Q: The target is acyl-coenzyme A thioesterase 13 from Bemisia tabaci: MSLQLVRTLLKHSVELGGFGKVLDKVSIVSVDHGKIVAEMKVGAEHLNVYNTLHGGLIATIVDVIPSLGHFTHPNGARGGSSATTNLDISYLNSAKVGDEIVITANTVKAGKTLAFLEAKITEKTSGKVIATATHIKFVKD

The starting design is a 67-residue minibinder: SEAERFLAIMRDDAYEVADMMKRDPRRLGNYKMIARVLLSMLQKFAAKNPDSKEARRIMRYIRRLLQ

Predicted complex (target, then binder):
Amino acid sequence: MSLQLVRTLLKHSVELGGFGKVLDKVSIVSVDHGKIVAEMKVGAEHLNVYNTLHGGLIATIVDVIPSLGHFTHPNGARGGSSATTNLDISYLNSAKVGDEIVITANTVKAGKTLAFLEAKITEKTSGKVIATATHIKFVKD
Amino acid sequence: SEAERFLAIMRDDAYEVADMMKRDPRRLGNYKMIARVLLSMLQKFAAKNPDSKEARRIMRYIRRLLQ
């Protein structure tokens, strides 16, 4: 699956006007057989009341971006749909407006019933780890 | 133009989906879901551009993939 097709899928999710709109500043950088790299510059719209990157947005990022990566895996999502059953997120450091974050995700196992994904969010300049996640999804045939 | 660029992307995406359906029938459900996404995006474009023959041509192609 090409990078352009993955970018089209994200664009559609954002343009539906629902909750996916919170990801409208995310750019997909690369995809490779269940691996995906994305990035986003933190804007004022991404902040919590403490002026740091919102933990709920981090959760949305590690829900959606690894799922796009899973679509590119040779055994990913055979039936065209899946559902997140678990997100386990460690919030390790804050990010602030003007920071550029890098999201890296990988498909650890693309099973017939369960897929096991992982993600990490880092600040681009420093390499500071903002969050790590594991993501389990139920895959429908 | 922006419209021409959008339609070129939709056409190229549709051809990629068709190729994946042919090469990997194990994941046909996945590729049909993607084809429905492309069709939805084109339907919105066509509503705003009712005279676009290229949009209708691409949508017709995608509908055949979904049969």

Where do they meet?

A: The site includes a target helix bearing Gln4, Leu5, Thr8, Leu9, Lys11, His12 and Glu15, the preceding Met1 and Ser2, and Phe71 with the loop from His73 to Gly80. The binder covers it with its first two helices and their connecting loop. Every structure and outcome here comes from computation, not experiment.

Q: What happens on changing the binder's phenylalanine 6 to aspartate?

A: Phe6, in the first helix, only grazes the target's Lys11. Predicted affinity falls sharply with this replacement, so the starting design remains the incumbent, the best so far. Asp6 does form a salt bridge with Lys11, and the contacts do not explain the loss.

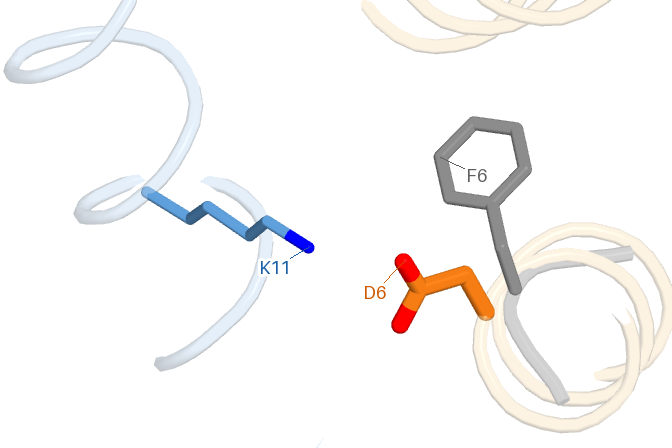
Phenylalanine 6 to aspartate beside target Lys11, with the old side chain gray, the new one orange and the target blue. Only one of the repeated predictions is pictured each time, with dashes for its possible hydrogen bonds; the description keeps to bonds found in a majority of the models.

Q: And phenylalanine 6 to serine?

A: The same ring near target Lys11 is removed, and the variant is predicted to bind worse. Ser6 also just brushes that lysine. Since both small polar replacements lose, the ring may support the binder's own fold.

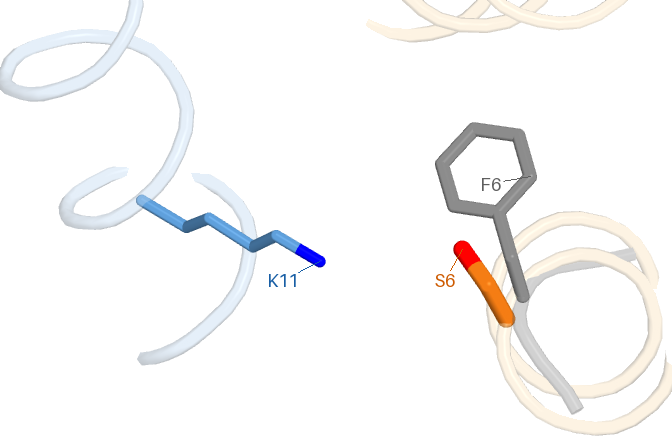
Phenylalanine 6 to serine, with target Lys11.

Q: What about aspartate 13 to asparagine?

A: Asp13, in the first helix, rests against target Leu5 and hydrogen-bonds to Thr8. The modelled interface improves, and this variant becomes the incumbent, carrying Asn13 forward. Asparagine keeps both contacts, so the likely benefit is losing a charge that is costly to shield from water beside a leucine.

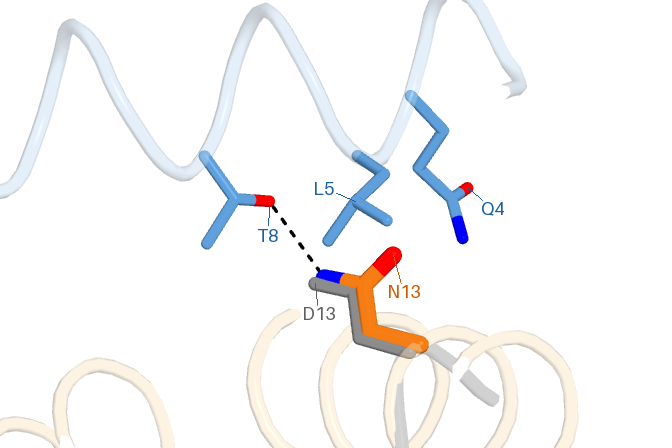
Aspartate 13 to asparagine, with target Gln4, Leu5 and Thr8.

Q: How does glutamate 16 to glycine fare?

A: Glu16, a turn further along, hydrogen-bonds to the side chain and backbone of target Ser2 and lies against Ser2 and Leu5. The replacement is predicted to destabilize the complex greatly. Gly16 has no lasting target contact, and its flexibility may also weaken the helix.

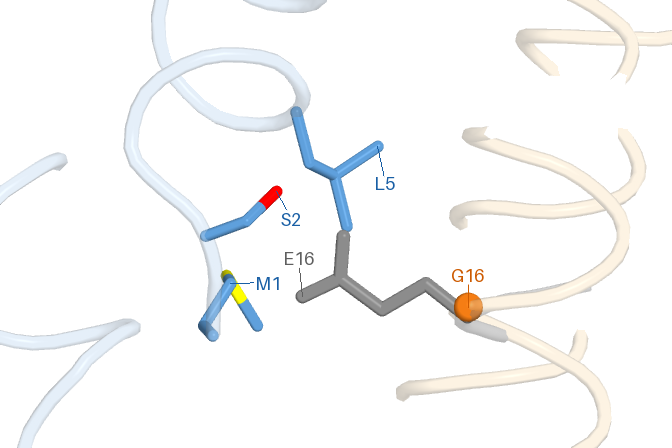
Glutamate 16 to glycine, with target Met1, Ser2 and Leu5.

Q: In the binder's loop, what does arginine 27 to tyrosine do?

A: Arg27 hydrogen-bonds to the target backbone at Phe71, His73 and Gly76, and leans on Pro74, Gly76 and Arg78. Predicted affinity decreases. Tyr27 instead touches target Pro74 and Asn75 and bonds to their backbone, while binder Tyr31 takes over from Met20 against target Met1. A hydroxyl probably cannot match arginine's spread of hydrogen-bond donors.

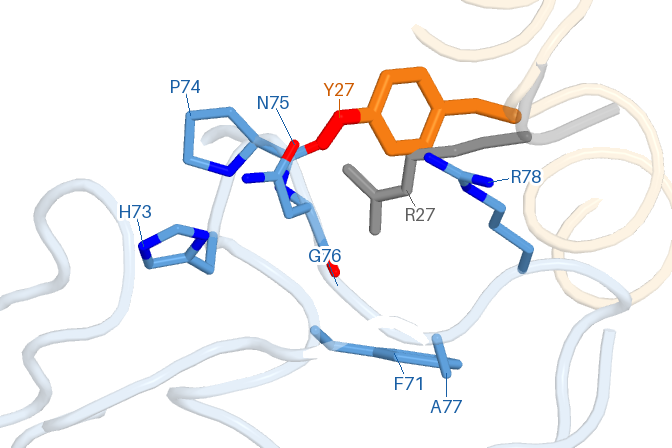
Arginine 27 to tyrosine, with target Phe71 and His73 through Arg78.

Q: And glycine 29 to tyrosine?

A: Gly29, early in the second helix, skims target Arg78, Gly79 and Gly80. Predicted affinity is essentially unchanged, and the incumbent stays. Tyr29 engages those residues just as lightly, suggesting that the ring finds little to hold, although nearby contacts shift.

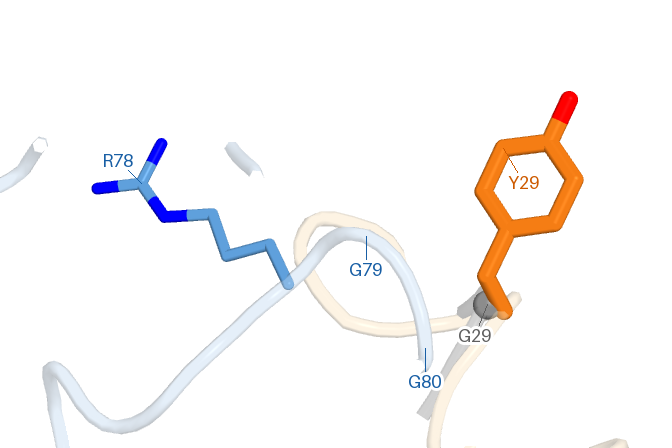
Glycine 29 to tyrosine, with target Arg78, Gly79 and Gly80.

Q: What comes of methionine 41 to glutamate?

A: Met41, in the second helix, lies across target Thr8, Lys11 and His12. Here the modelled interface deteriorates. Glu41 touches and hydrogen-bonds to His12, but gives up Thr8 and Lys11 and sits near the target's Glu15. Lost packing and charge repulsion are both plausible causes.

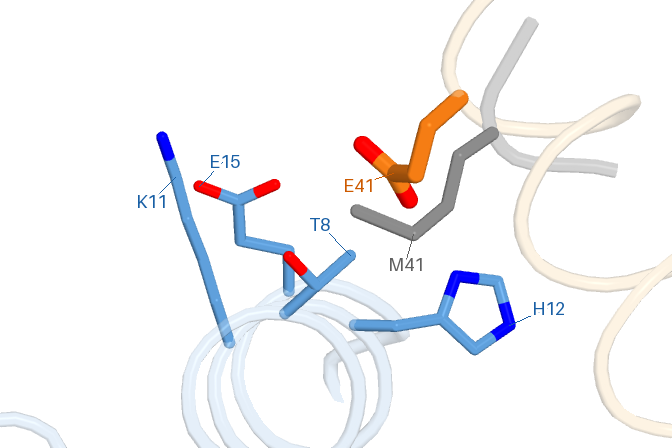
Methionine 41 to glutamate, with target Thr8, Lys11, His12 and Glu15.

Q: What about isoleucine 9 to proline?

A: Ile9, in the first helix, contacts target Gln4. The variant is predicted to bind about as well as the incumbent and is not kept. Pro9 retains the contact, and both its backbone and binder Asn13 gain hydrogen bonds to Gln4. These may offset proline's usual cost in a helix.

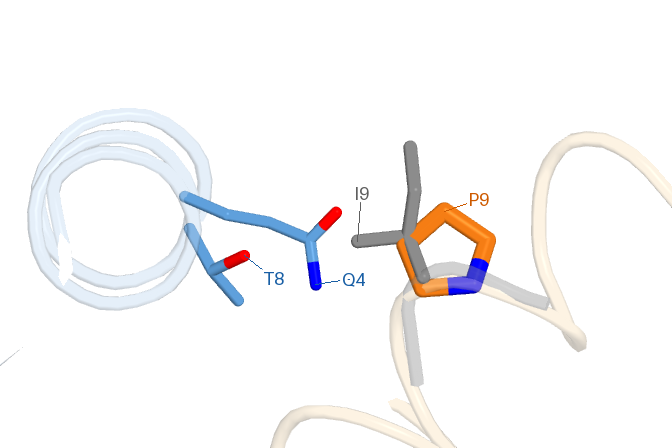
Isoleucine 9 to proline, with target Gln4 and Thr8.

Q: How does leucine 38 to tyrosine turn out?

A: Leu38, in the second helix, scarcely reaches target Leu5 and Thr8. Predicted affinity falls steeply. Tyr38 presses against both and hydrogen-bonds to the Leu5 backbone, so the added contacts do not account for the result. The ring may be too bulky for the space between the helices.

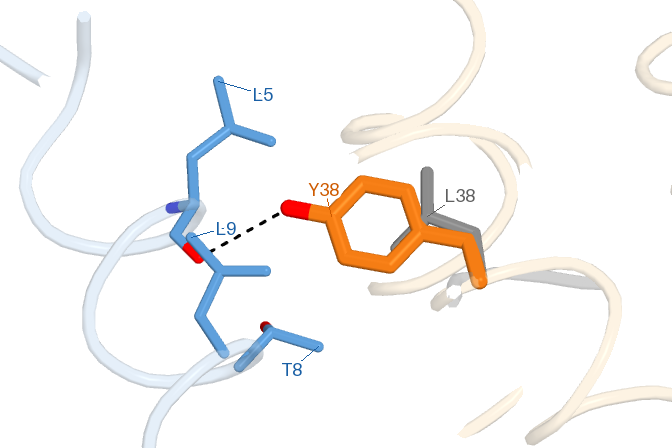
Leucine 38 to tyrosine, with target Leu5, Thr8 and Leu9.

Q: Back in the first helix, what does asparagine 13 to leucine do?

A: Asn13 touches target Leu5 and hydrogen-bonds to Thr8. This variant is predicted to bind worse. Leu13 lies against target Gln4, Leu5 and Thr8 but cannot bond to the threonine hydroxyl, which suggests that the polar interaction is worth more than extra nonpolar contact.

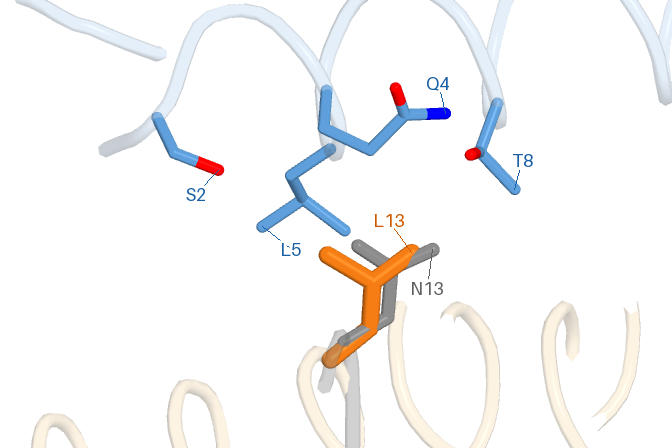
Asparagine 13 to leucine, with target Ser2, Gln4, Leu5 and Thr8.

Q: And asparagine 13 to tyrosine?

A: A ring replaces the amide that meets target Leu5 and Thr8, and the modelled interface deteriorates severely. The predicted arrangement is too uncertain to assign Tyr13 any contacts. Crowding is possible, but that is only a guess.

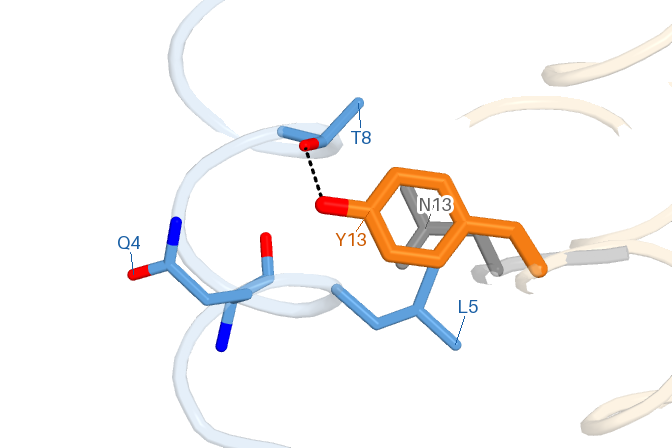
Asparagine 13 to tyrosine, with target Gln4, Leu5 and Thr8.

Q: Next door, what about aspartate 12 to serine?

A: Asp12 makes only glancing contact with target Gln4. Predicted affinity holds about level, so the incumbent stands. Ser12 and binder Asn13 both gain hydrogen bonds to Gln4, but at the interface's edge these may merely replace bonds to water.

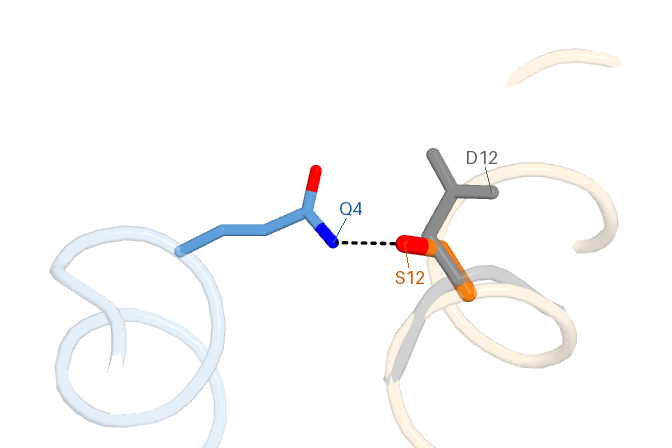
Aspartate 12 to serine, with target Gln4.

Q: What happens with glutamate 16 to alanine?

A: This removes the side chain that bonds to target Ser2 and rests on Leu5. Predicted affinity decreases by a wide margin. Ala16, like glycine, keeps no stable hold on the target. Because alanine suits helices, the missing glutamate contacts are the likelier explanation for both losses.

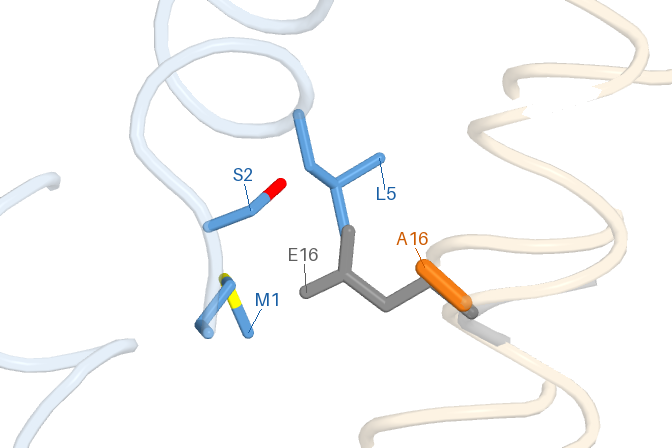
Glutamate 16 to alanine, with target Met1, Ser2 and Leu5.

Q: How about valine 37 to tyrosine?

A: Val37, in the second helix, sits against target Leu9 and His12. The modelled interface is about as good as before, and valine stays. Tyr37 contacts only His12, where its broader surface perhaps makes up for leaving Leu9.

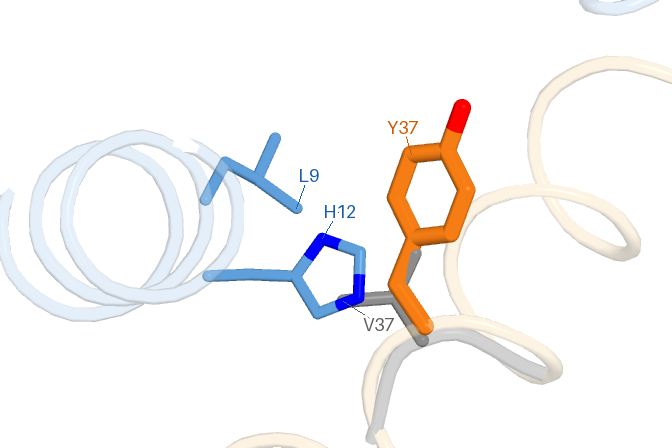
Valine 37 to tyrosine, with target Leu9 and His12.

Q: And methionine 41 to tyrosine?

A: Met41 spans target Thr8, Lys11 and His12. The replacement is predicted to destabilize the complex substantially. Tyr41 keeps those partners and also touches and hydrogen-bonds to target Glu15. Further away, however, binder Arg27 loses its bond to target Gly76, and binder Asn30 leaves target Ala77. The rigid ring may shift the binder at the expense of its grip on that loop.

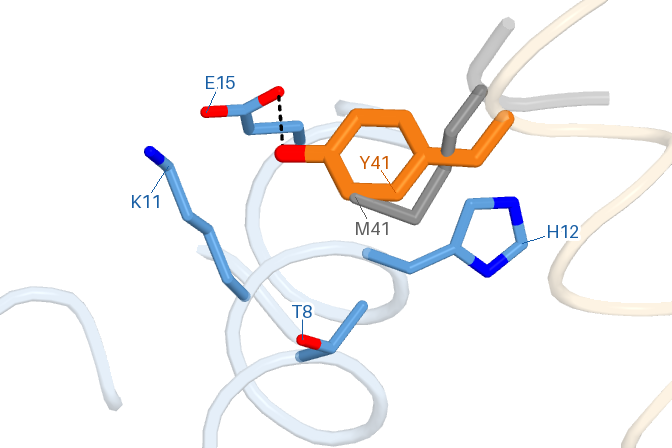
Methionine 41 to tyrosine, with target Thr8, Lys11, His12 and Glu15.

Q: What does asparagine 30 to leucine do?

A: In the incumbent, Asn30 sits early in the second helix, touching target Ala77 and sharing a backbone-to-backbone hydrogen bond with Arg78. Predicted affinity rises, and the variant, carrying Asn13 and Leu30, becomes the incumbent. Leu30 keeps those interactions and also reaches target Phe71 and Gly80, while binder Arg27 gains a bond to the backbone of target Pro74. A nonpolar side chain probably suits this largely nonpolar patch better than an amide.

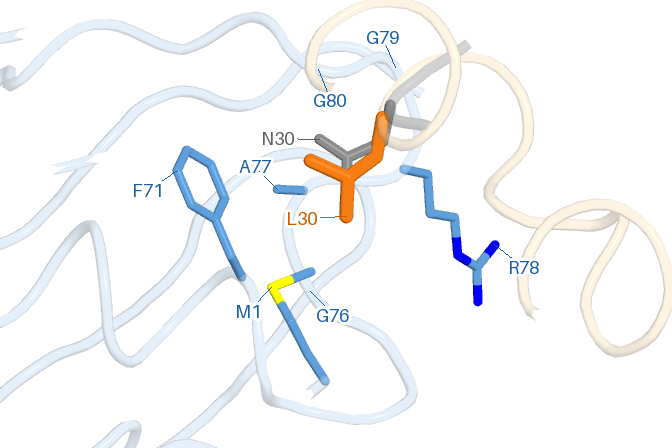
Asparagine 30 to leucine, with target Met1, Phe71 and Gly76 through Gly80.

Q: What about arginine 27 to isoleucine?

A: Arg27 now bonds to the target backbone at Phe71, His73, Pro74 and Gly76, and lies against Pro74 and Arg78. With isoleucine, the design is predicted to bind worse. Ile27 retains only the Arg78 contact, and binder Arg26 loses its bonds to target Pro74 and Asn75. As with tyrosine, the loss of arginine's long, donor-rich side chain seems responsible.

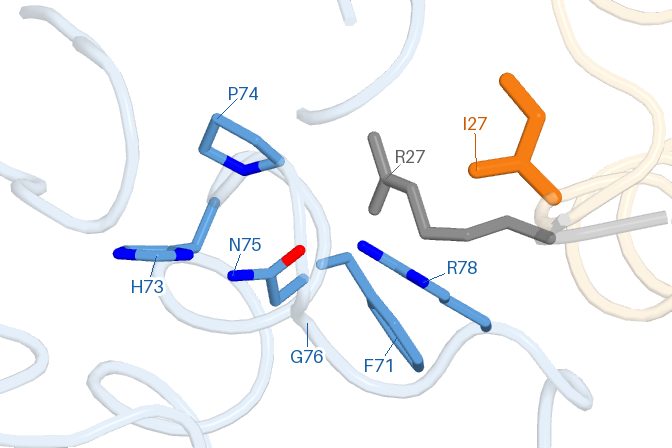
Arginine 27 to isoleucine, with target Phe71, His73 through Gly76, and Arg78.

Q: And leucine 30 to phenylalanine?

A: Leu30 nestles among target Phe71, Ala77 and Gly80, its backbone bonded to Arg78. Predicted affinity hardly moves, and leucine stays. Phe30 keeps the backbone bond, Phe71 and Ala77, and trades Gly80 for contact with target Met1 and Arg78, while the bonds from binder Arg27 rearrange. The patch apparently accepts either hydrophobic side chain.

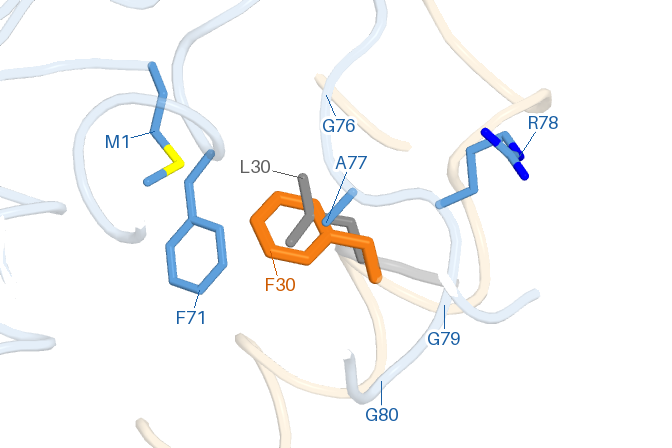
Leucine 30 to phenylalanine, with target Met1, Phe71 and Gly76 through Gly80.

Q: Which design is best overall?

A: It combines aspartate 13 to asparagine with asparagine 30 to leucine, has a confidently modelled interface, and is predicted to bind far better than the start. Its sequence is: SEAERFLAIMRDNAYEVADMMKRDPRRLGLYKMIARVLLSMLQKFAAKNPDSKEARRIMRYIRRLLQ

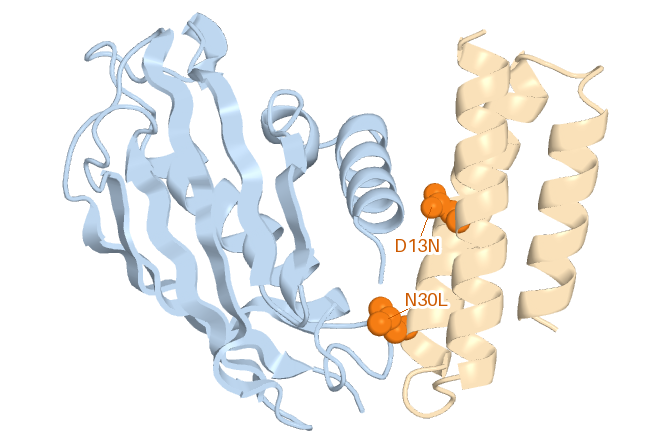
The whole final complex, with the target pale blue, the binder pale orange and the side chains that differ from the start as orange spheres.

Q: So what does this target want from a binder?

A: Near the target's N terminus, the predictions favor glutamate at binder position 16, reaching target Ser2, and a compact, neutral, polar side chain at 13, where asparagine bonds to target Gln4 and Thr8. Across the site, they favor arginine at 27 to hold the target loop's backbone, and leucine or phenylalanine at 30 against target Phe71 and Ala77. Flexible methionine is preferred at 41. Binder Met20, Met33 and Ile34 add nonpolar contacts, though no variant tests them, while positions 9, 12, 29 and 37 tolerate the replacements tried without gain.

The predictions argue against shortening Glu16, exchanging Arg27 for tyrosine or isoleucine, making position 6 small and polar, or placing a negative charge at 41 near target Glu15. They also disfavor leucine at 13 and, strongly, tyrosine at 13, 38 or 41, even where the larger side chain adds contacts.